Student: The target is a DUF4279 domain-containing protein from Acidobacteriota, or possibly one domain of it.

Its sequence: MSHKYTVEFRIYGKSLDPAAVTADLGLEPCRTVNPGTRRADGRLLEGLWAFDGDPSEAFSGSLEEALRFVLDLLHPLKERILAYRTSAHLVWWCGHFQSSFDGGYTLSAAVLGQLSDFGVEFTVDNYFSESEATAE

The starting 90-residue minibinder: MEYYDEDGEELSEDELAFVEQTLDRLAENVEIFLSDPENQEYADEIVDAAVNAAFYEIHNEIGDIDASKVSSELREMASEVLEELREEQQ

Computed backbone of the complex, before any changes:
């Protein structure tokens, strides 16, 4: 396993009701959080609705293909989803699970165009495994 | 399952639900990954990465929690999956 990827589309909001999002979009989320009370550090726990389409391959070998999978599922609902921007923060949240420093991902002009048409923030988090690099 | 912050204080009901959902989703993904025999040799790698992802997600949303329980749960699940697959290969 050199490089593996996950893709979630997330809606965050201080007043977001994730059950209402599910009912509105007709899409089953993979994770939800109800908005919470103020934390000790002064931050508020935001509501969350996260969607990955429950893919058959849990960790994709291709960020491109994982993005296409979720984009295809969200495309019919694009205008309804984007209406949430008035009251919520929308983001593509991608995980990059890696066991080597070399390598990475390529996104086609077609997928970049689809992401641009959606017009939503795109984030990739990198998760590197240290254990096998130092195994003796 | 019981989770505490680094000061030993109990998490709120909503914070606990977030932790449990995060761990459950990562565990499902790891289980699916390891059920493919070609992926079994990468078990330590995917578990370590999943543990890091869990800590990052949890820290980002609710702050620090006791890391030992998160790590042990994901590692135990991976060990059980690998044991079952090896028995099927005998």
């Amino acid at each position: 396993m050199s490089h593996k990827y996950t893709v979630e589309f997330r809606i965050y909001g201080k007043s977001l009701d994730p059950a209402a999002v599910t009912a509105d979009l007709g899409l089953e989320p993979c994770r939800t959080v109800n908005p919470g009370t103020r934390r000790a550090d002064g931050r508020l726990l935001e509501g969350l609705w996260a969607f990955d389409g429950d893919p058959s391959e849990a960790f994709s070998g291709s960020l491109e293909e994982a993005l296409r999978f979720v984009l295809d599922l969200l495309h019919p609902l694009k205008e309804r989803i984007l209406a949430y921007r008035t009251s919520a923060h929308l983001v593509w949240w991608c995980g990059h699970f890696q066991s080597s420093f070399d390598g990475g991902y390529t996104l086609s002009a077609a997928v970049l165009g689809q992401l641009s048409d959606f017009g939503v923030e795109f984030t990739v988090d990198n998760y590197f495994s240290e254990s096998e690099a130092t195994a003796e | 399952m019981e989770y505490y912050d680094e000061d030993g204080e109990e998490l709120s009901e909503d914070e606990l639900a977030f932790v449990e959902q995060t761990l459950d989703r990562l565990a499902e993904n790891v289980e699916i990954f390891l059920s493919d025999p070609e992926n079994q040799e990468y078990a330590d790698e995917i578990v370590d990465a999943a543990v890091n992802a869990a800590f990052y997600e949890i820290h980002n949303e609710i702050g620090d929690i006791d890391a030992s329980k998160v790590s042990s749960e994901l590692r135990e699940m991976a060990s059980e999956v690998l044991e079952e697959l090896r028995e099927e290969q005998q």

What is the site like?

Tutor: It is mostly strands and their adjoining loops. The target offers aromatic residues (W93, F97, Y127), a greasy patch (Y12, V33, L45) and charges (R10, R31, D52, D54) to the binder's first two helices. Every structure here is computed, and the binding outcomes are judged from those models rather than measured.

Student: With E15R and E45D, is binding tightened or loosened?

Tutor: Loosened, by the look of the prediction. In the starting design, E15 in helix 1 rests on the target's L45, and E45 in helix 2 hydrogen-bonds to the target's S99. Aspartate may be too short for that bond, but the variant has no reliable placement, so its contacts are unknown.

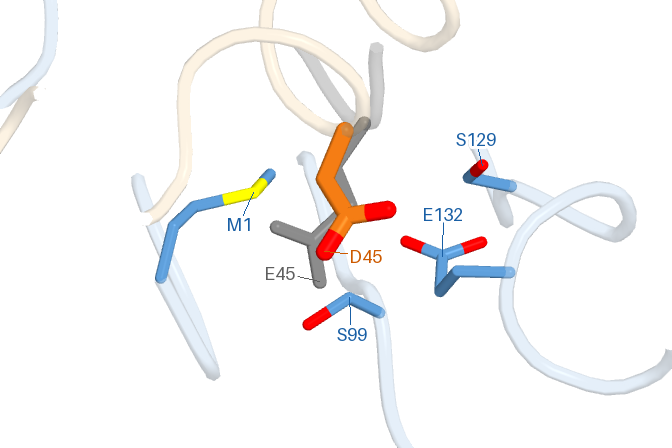
E45D laid onto the earlier pose, with the old side chain gray, the new one orange, and the target's M1, S99, S129 and E132 blue. The close-ups each come from a single predicted structure, whose polar contacts are dashed; only those that persist from model to model count as bonds in the text.

Student: In the model, do E45Q and I46M tighten or loosen the complex?

Tutor: They loosen the modelled complex. Glutamine keeps E45's length without its charge, and flexible methionine replaces a branched helix 2 residue lying against the target's M1 and F59. The pose is again uncertain, so neither edit can be singled out.

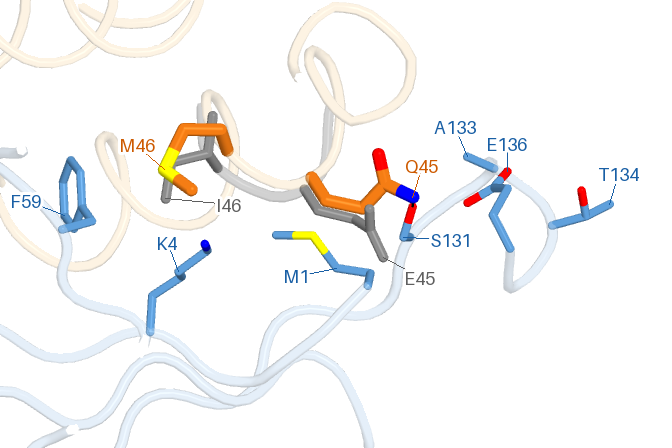
E45Q and I46M near the target's M1, K4 and F59.

Student: Tell me if E15W, R25L and E45Y compromise binding.

Tutor: Yes, predicted binding is compromised, with no dependable pose. Two glutamates become bulky rings, and leucine cannot make the salt bridges that R25, in helix 1, forms with the target's D52 and D54. The starting design remains the current lead.

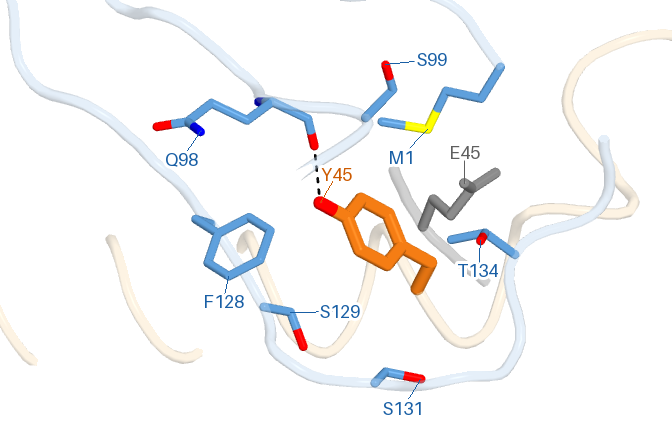
E45Y near the target's Q98, S99, F128 and S129.

Student: With A49M and E84K, is binding tighter or looser?

Tutor: Tighter, going by the prediction. A49 in helix 2 touches only the target's F97, whereas methionine also reaches Q98, Y127, F128 and S129, plausibly filling space that alanine leaves empty. Position 84, in helix 3, has no lasting contact either way, so M49 is the likelier cause, though it is not isolated. Both edits enter the current lead.

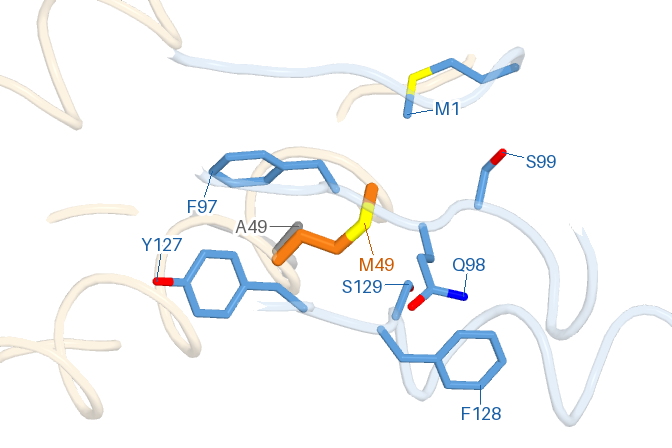
A49M among the target's F97, Q98, Y127, F128 and S129.

Student: What do D14M and N29F do to the modelled complex?

Tutor: They loosen it greatly. Both sit in helix 1, where the current lead has D14 against the target's G36 and N29 against A58 and F59. Larger hydrophobic side chains may not fit, but the model cannot place this variant with any certainty.

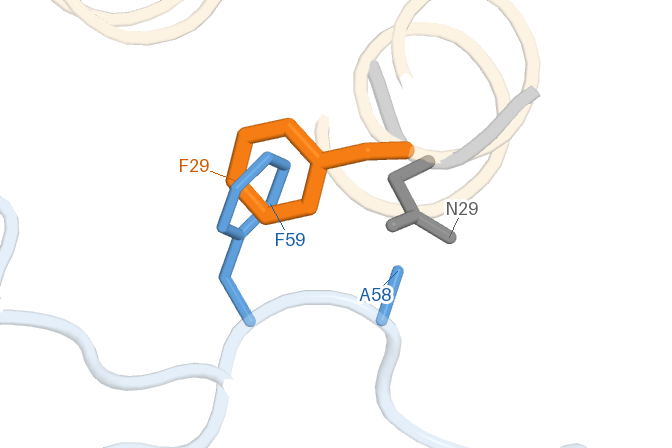
N29F laid onto the earlier pose, beside the target's A58 and F59.

Student: Do N39D, E61M and I65V compromise binding?

Tutor: They don't; predicted binding is much stronger. E61 in helix 2 lies on the target's Y12, and methionine adds V33 and L45. An uncharged, flexible chain probably suits that greasy patch better than a carboxylate. Positions 39 and 65 make no persistent contact here, while the binder's F33 gains the target's F97 and N29 leaves A58 and F59. The three edits share the credit and join the current lead.

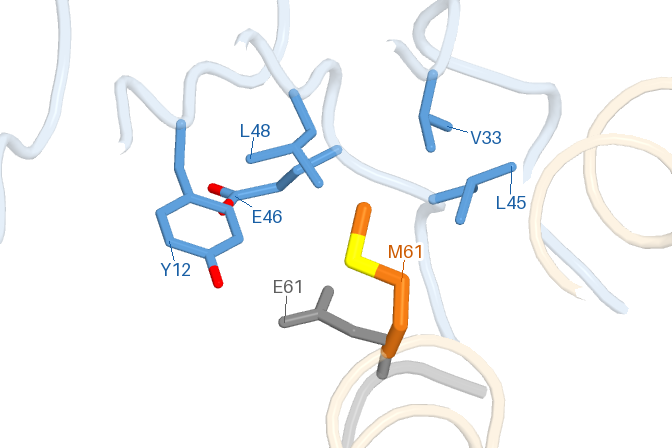
E61M beside the target's Y12, V33 and L45.

Student: With E45P and A53I, is binding tightened or loosened?

Tutor: Greatly loosened, the prediction suggests, and no trustworthy pose emerges. E45 now rests on the target's M1 and S129, and A53 on F97 and Y127. Proline may disturb helix 2, and isoleucine may crowd the rings that alanine fits against.

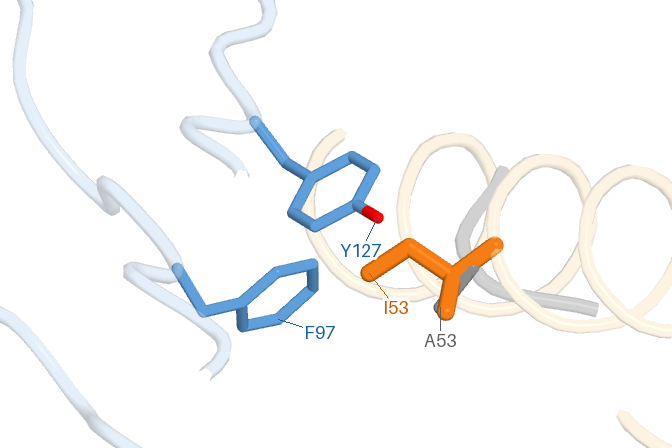
A53I beside the target's F97 and Y127.

Student: In the model, how do F18L, M49Q and Y56R affect the complex?

Tutor: They loosen the modelled complex sharply. The binder's F18 covers the target's V33 and L48, while leucine only grazes that area. Q49 hydrogen-bonds to the backbone of the target's Q98 but no longer touches S99 or S129. R56 forms a salt bridge with the target's D125 but gives up tyrosine's contact with Y127. The new polar bonds apparently do not repay the lost packing.

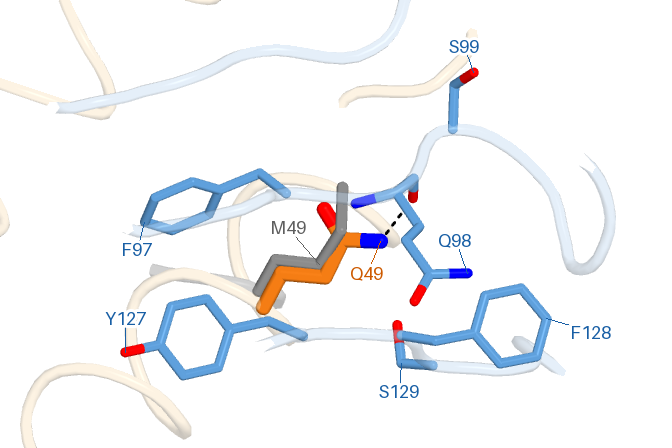
M49Q among the target's F97, Q98, Y127 and F128.

Student: Tell me if I32V, N60V and M61I compromise binding.

Tutor: Yes, badly, as computed. I61 touches the target's L48 instead of Y12, V33 and L45, so being hydrophobic may not suffice without methionine's reach. V32 trades the target's E57 for F59, and V60 settles on W93, which asparagine only brushes. The binder's Q21 also loses its hydrogen bond to the backbone of the target's T32, suggesting a wider shift.

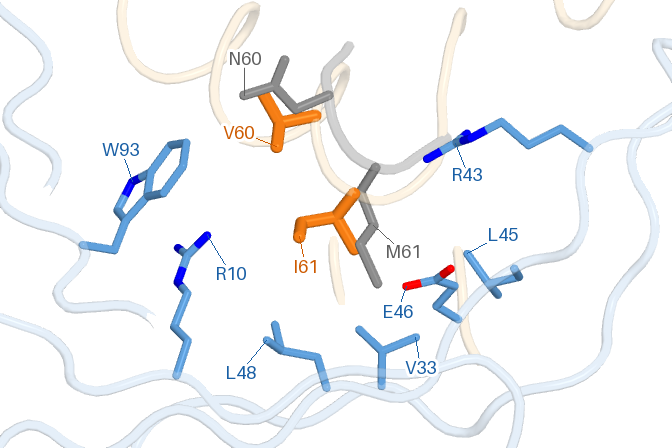
M61I and N60V near the target's V33, L45, L48 and W93.

Student: Is binding tighter or looser with F33H, Y42F and Y56W?

Tutor: Far looser, by the prediction. F33 in helix 1 touches the target's K4, T6, S60 and F97; the smaller, more polar histidine keeps only K4. F42, lacking tyrosine's hydroxyl, keeps the target's M1 but loses K4 and a hydrogen bond to the S2 backbone. W56 keeps the target's Y127 but loses D125. Any of these losses could contribute.

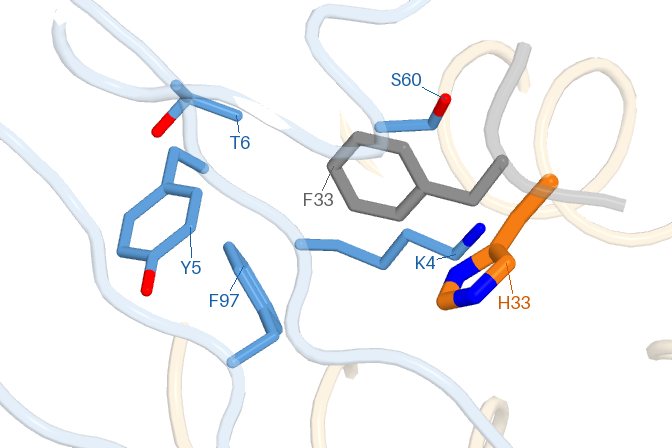
F33H near the target's K4, T6, S60 and F97.

Student: Do E31K and Y42N tighten or loosen the modelled complex?

Tutor: They tighten it, which the contacts don't explain. Position 31 in helix 1 stays clear of the target, and N42 in helix 2 merely skims the target's M1, giving up tyrosine's hold on S2 and K4. That hold seems dispensable, so positions 33 and 56 become likelier suspects in the previous variant. The current lead takes both edits.

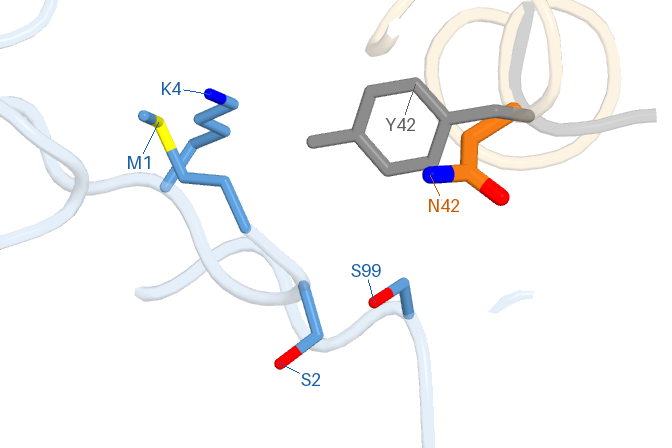
Y42N near the target's M1, S2 and K4.

Student: Do Q21E, A53P and N60V compromise binding?

Tutor: Yes, predicted binding suffers heavily, and the pose is unresolved. Q21 lies on the target's R31 and hydrogen-bonds to the T32 backbone, and glutamate lacks its amide donor. Proline could kink helix 2 where A53 meets the target's F97 and Y127. N60 has little contact to lose, but no edit is isolated.

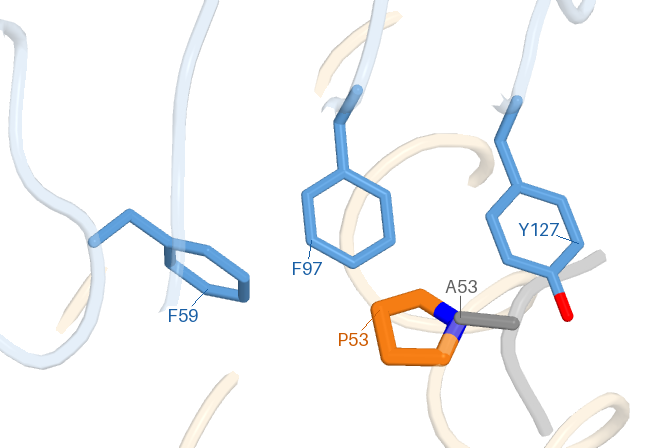
A53P near the target's F59, F97 and Y127.

Student: With P37E and E88K, is binding tightened or loosened?

Tutor: Loosened, the model suggests. Neither position 37 in helix 2 nor position 88 in helix 3 keeps in touch with the target, before or after, so contacts offer no explanation.

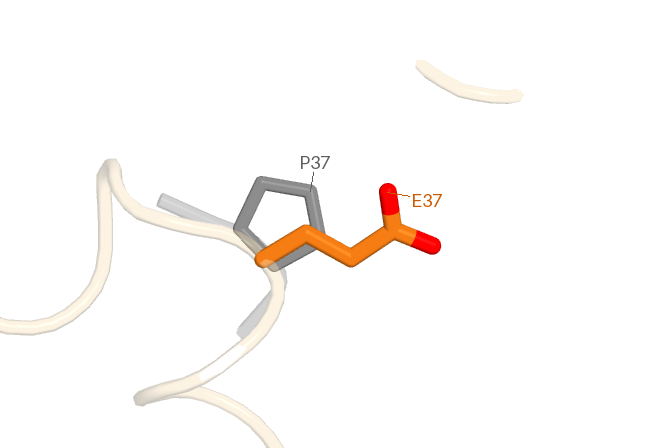
P37E, with no target residue close enough to be drawn.

Student: What do E15Y and L26M do to the complex in the model?

Tutor: They loosen the modelled complex. E15 now forms a salt bridge with the target's R39. Tyrosine gives that up, though it packs against G36, R39 and L45 and hydrogen-bonds to the T37 and L45 backbones. M26 reaches the target's F97, which leucine scarcely meets, while the binder's R25 loses its bridge to D54. The charge pairs may be worth more than the added contact.

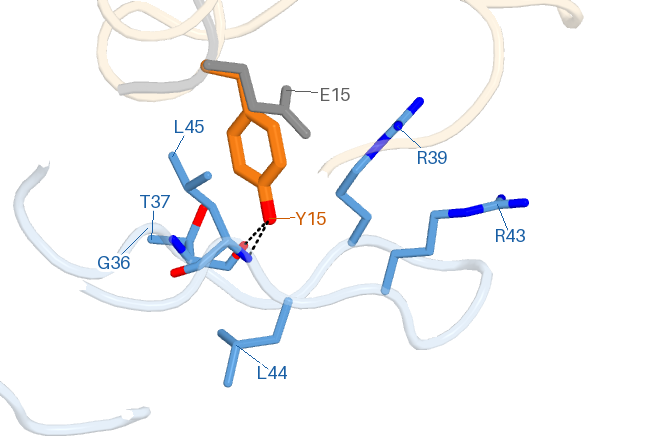
E15Y near the target's G36, T37, R39 and L45.

Student: Tell me if N29F and A67S compromise binding.

Tutor: Yes, severely, in the prediction. N29 rests on the target's T6, and phenylalanine adds F59. However, the binder's F33 loses T6, and R25 swaps the target's D54 for E8. Position 67 in helix 3 stays off the interface. Both variants containing N29F fare far worse, hinting that the ring displaces its neighbours, though it never appears alone.

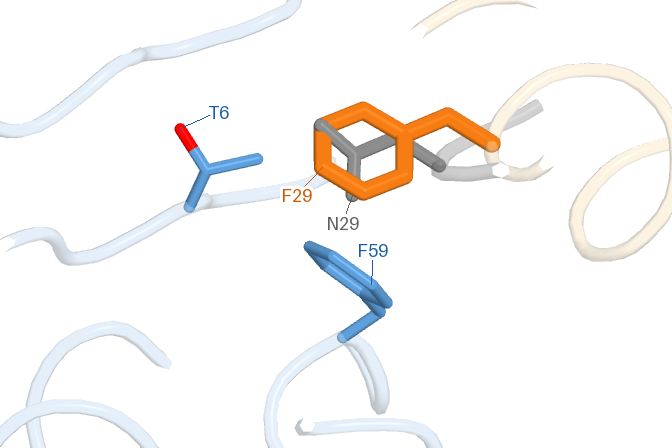
N29F beside the target's T6 and F59.

Student: With Y4F and N52S, is binding tighter or looser?

Tutor: Much looser, as modelled. N52 in helix 2 hydrogen-bonds to the backbone of the target's F128, while serine hardly reaches Y127 or F128. Position 4, in a binder loop, has no regular contact either way, so the lost bond is the likelier cause.

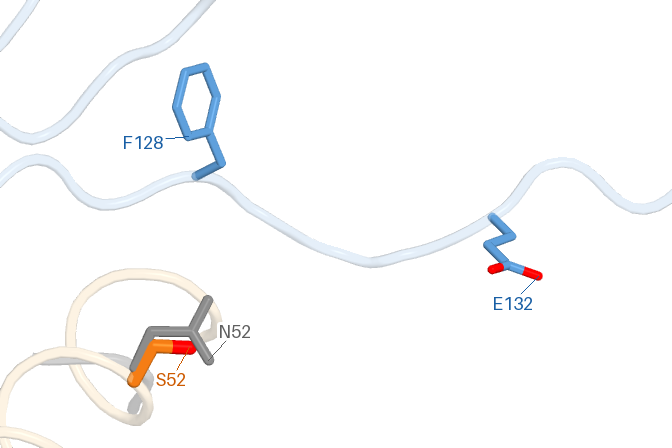
N52S near the target's F128 and E132.

Student: Which design comes out best overall?

Tutor: The current lead, carrying E31K, N39D, Y42N, A49M, E61M, I65V and E84K. Its predicted binding is far better than the starting design's, and its modelled interface is confident.

Its sequence: MEYYDEDGEELSEDELAFVEQTLDRLAENVKIFLSDPEDQENADEIVDMAVNAAFYEIHNMIGDVDASKVSSELREMASEVLEKLREEQQ

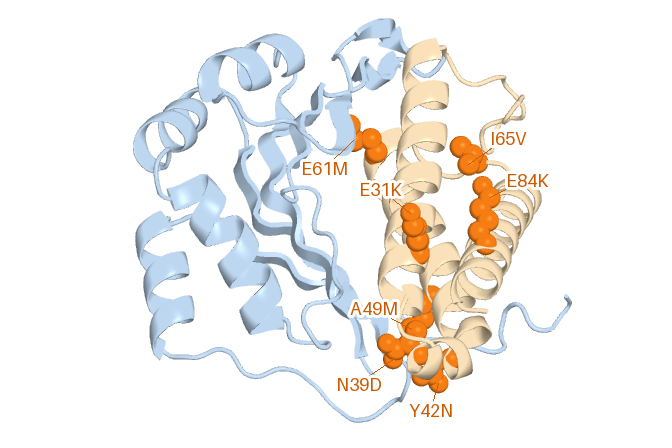
The final complex, with the target pale blue, the binder pale orange and side chains that differ from the start as orange spheres.

Student: So what does this target want from a binder?

Tutor: The predictions favor long, flexible hydrophobic side chains in helix 2: M49 across the target's F97, Y127 and F128, and M61 on Y12, V33 and L45. They favor a small A53 and the rings of F18, F33 and Y56 against the target's strands.

Around that packing, the model pairs the binder's E15 with the target's R39, R25 with D52 and D54, D39 with K4, and E57 with R10 and R31. The binder's Q21 and N52 supply amides long enough to reach the target's backbone.

The predictions disfavor proline within helix 2, bulk at binder positions 29 and 53, replacing E45, and trading packing or salt bridges for other contacts. Since edits always come in groups, each single-position preference remains an inference.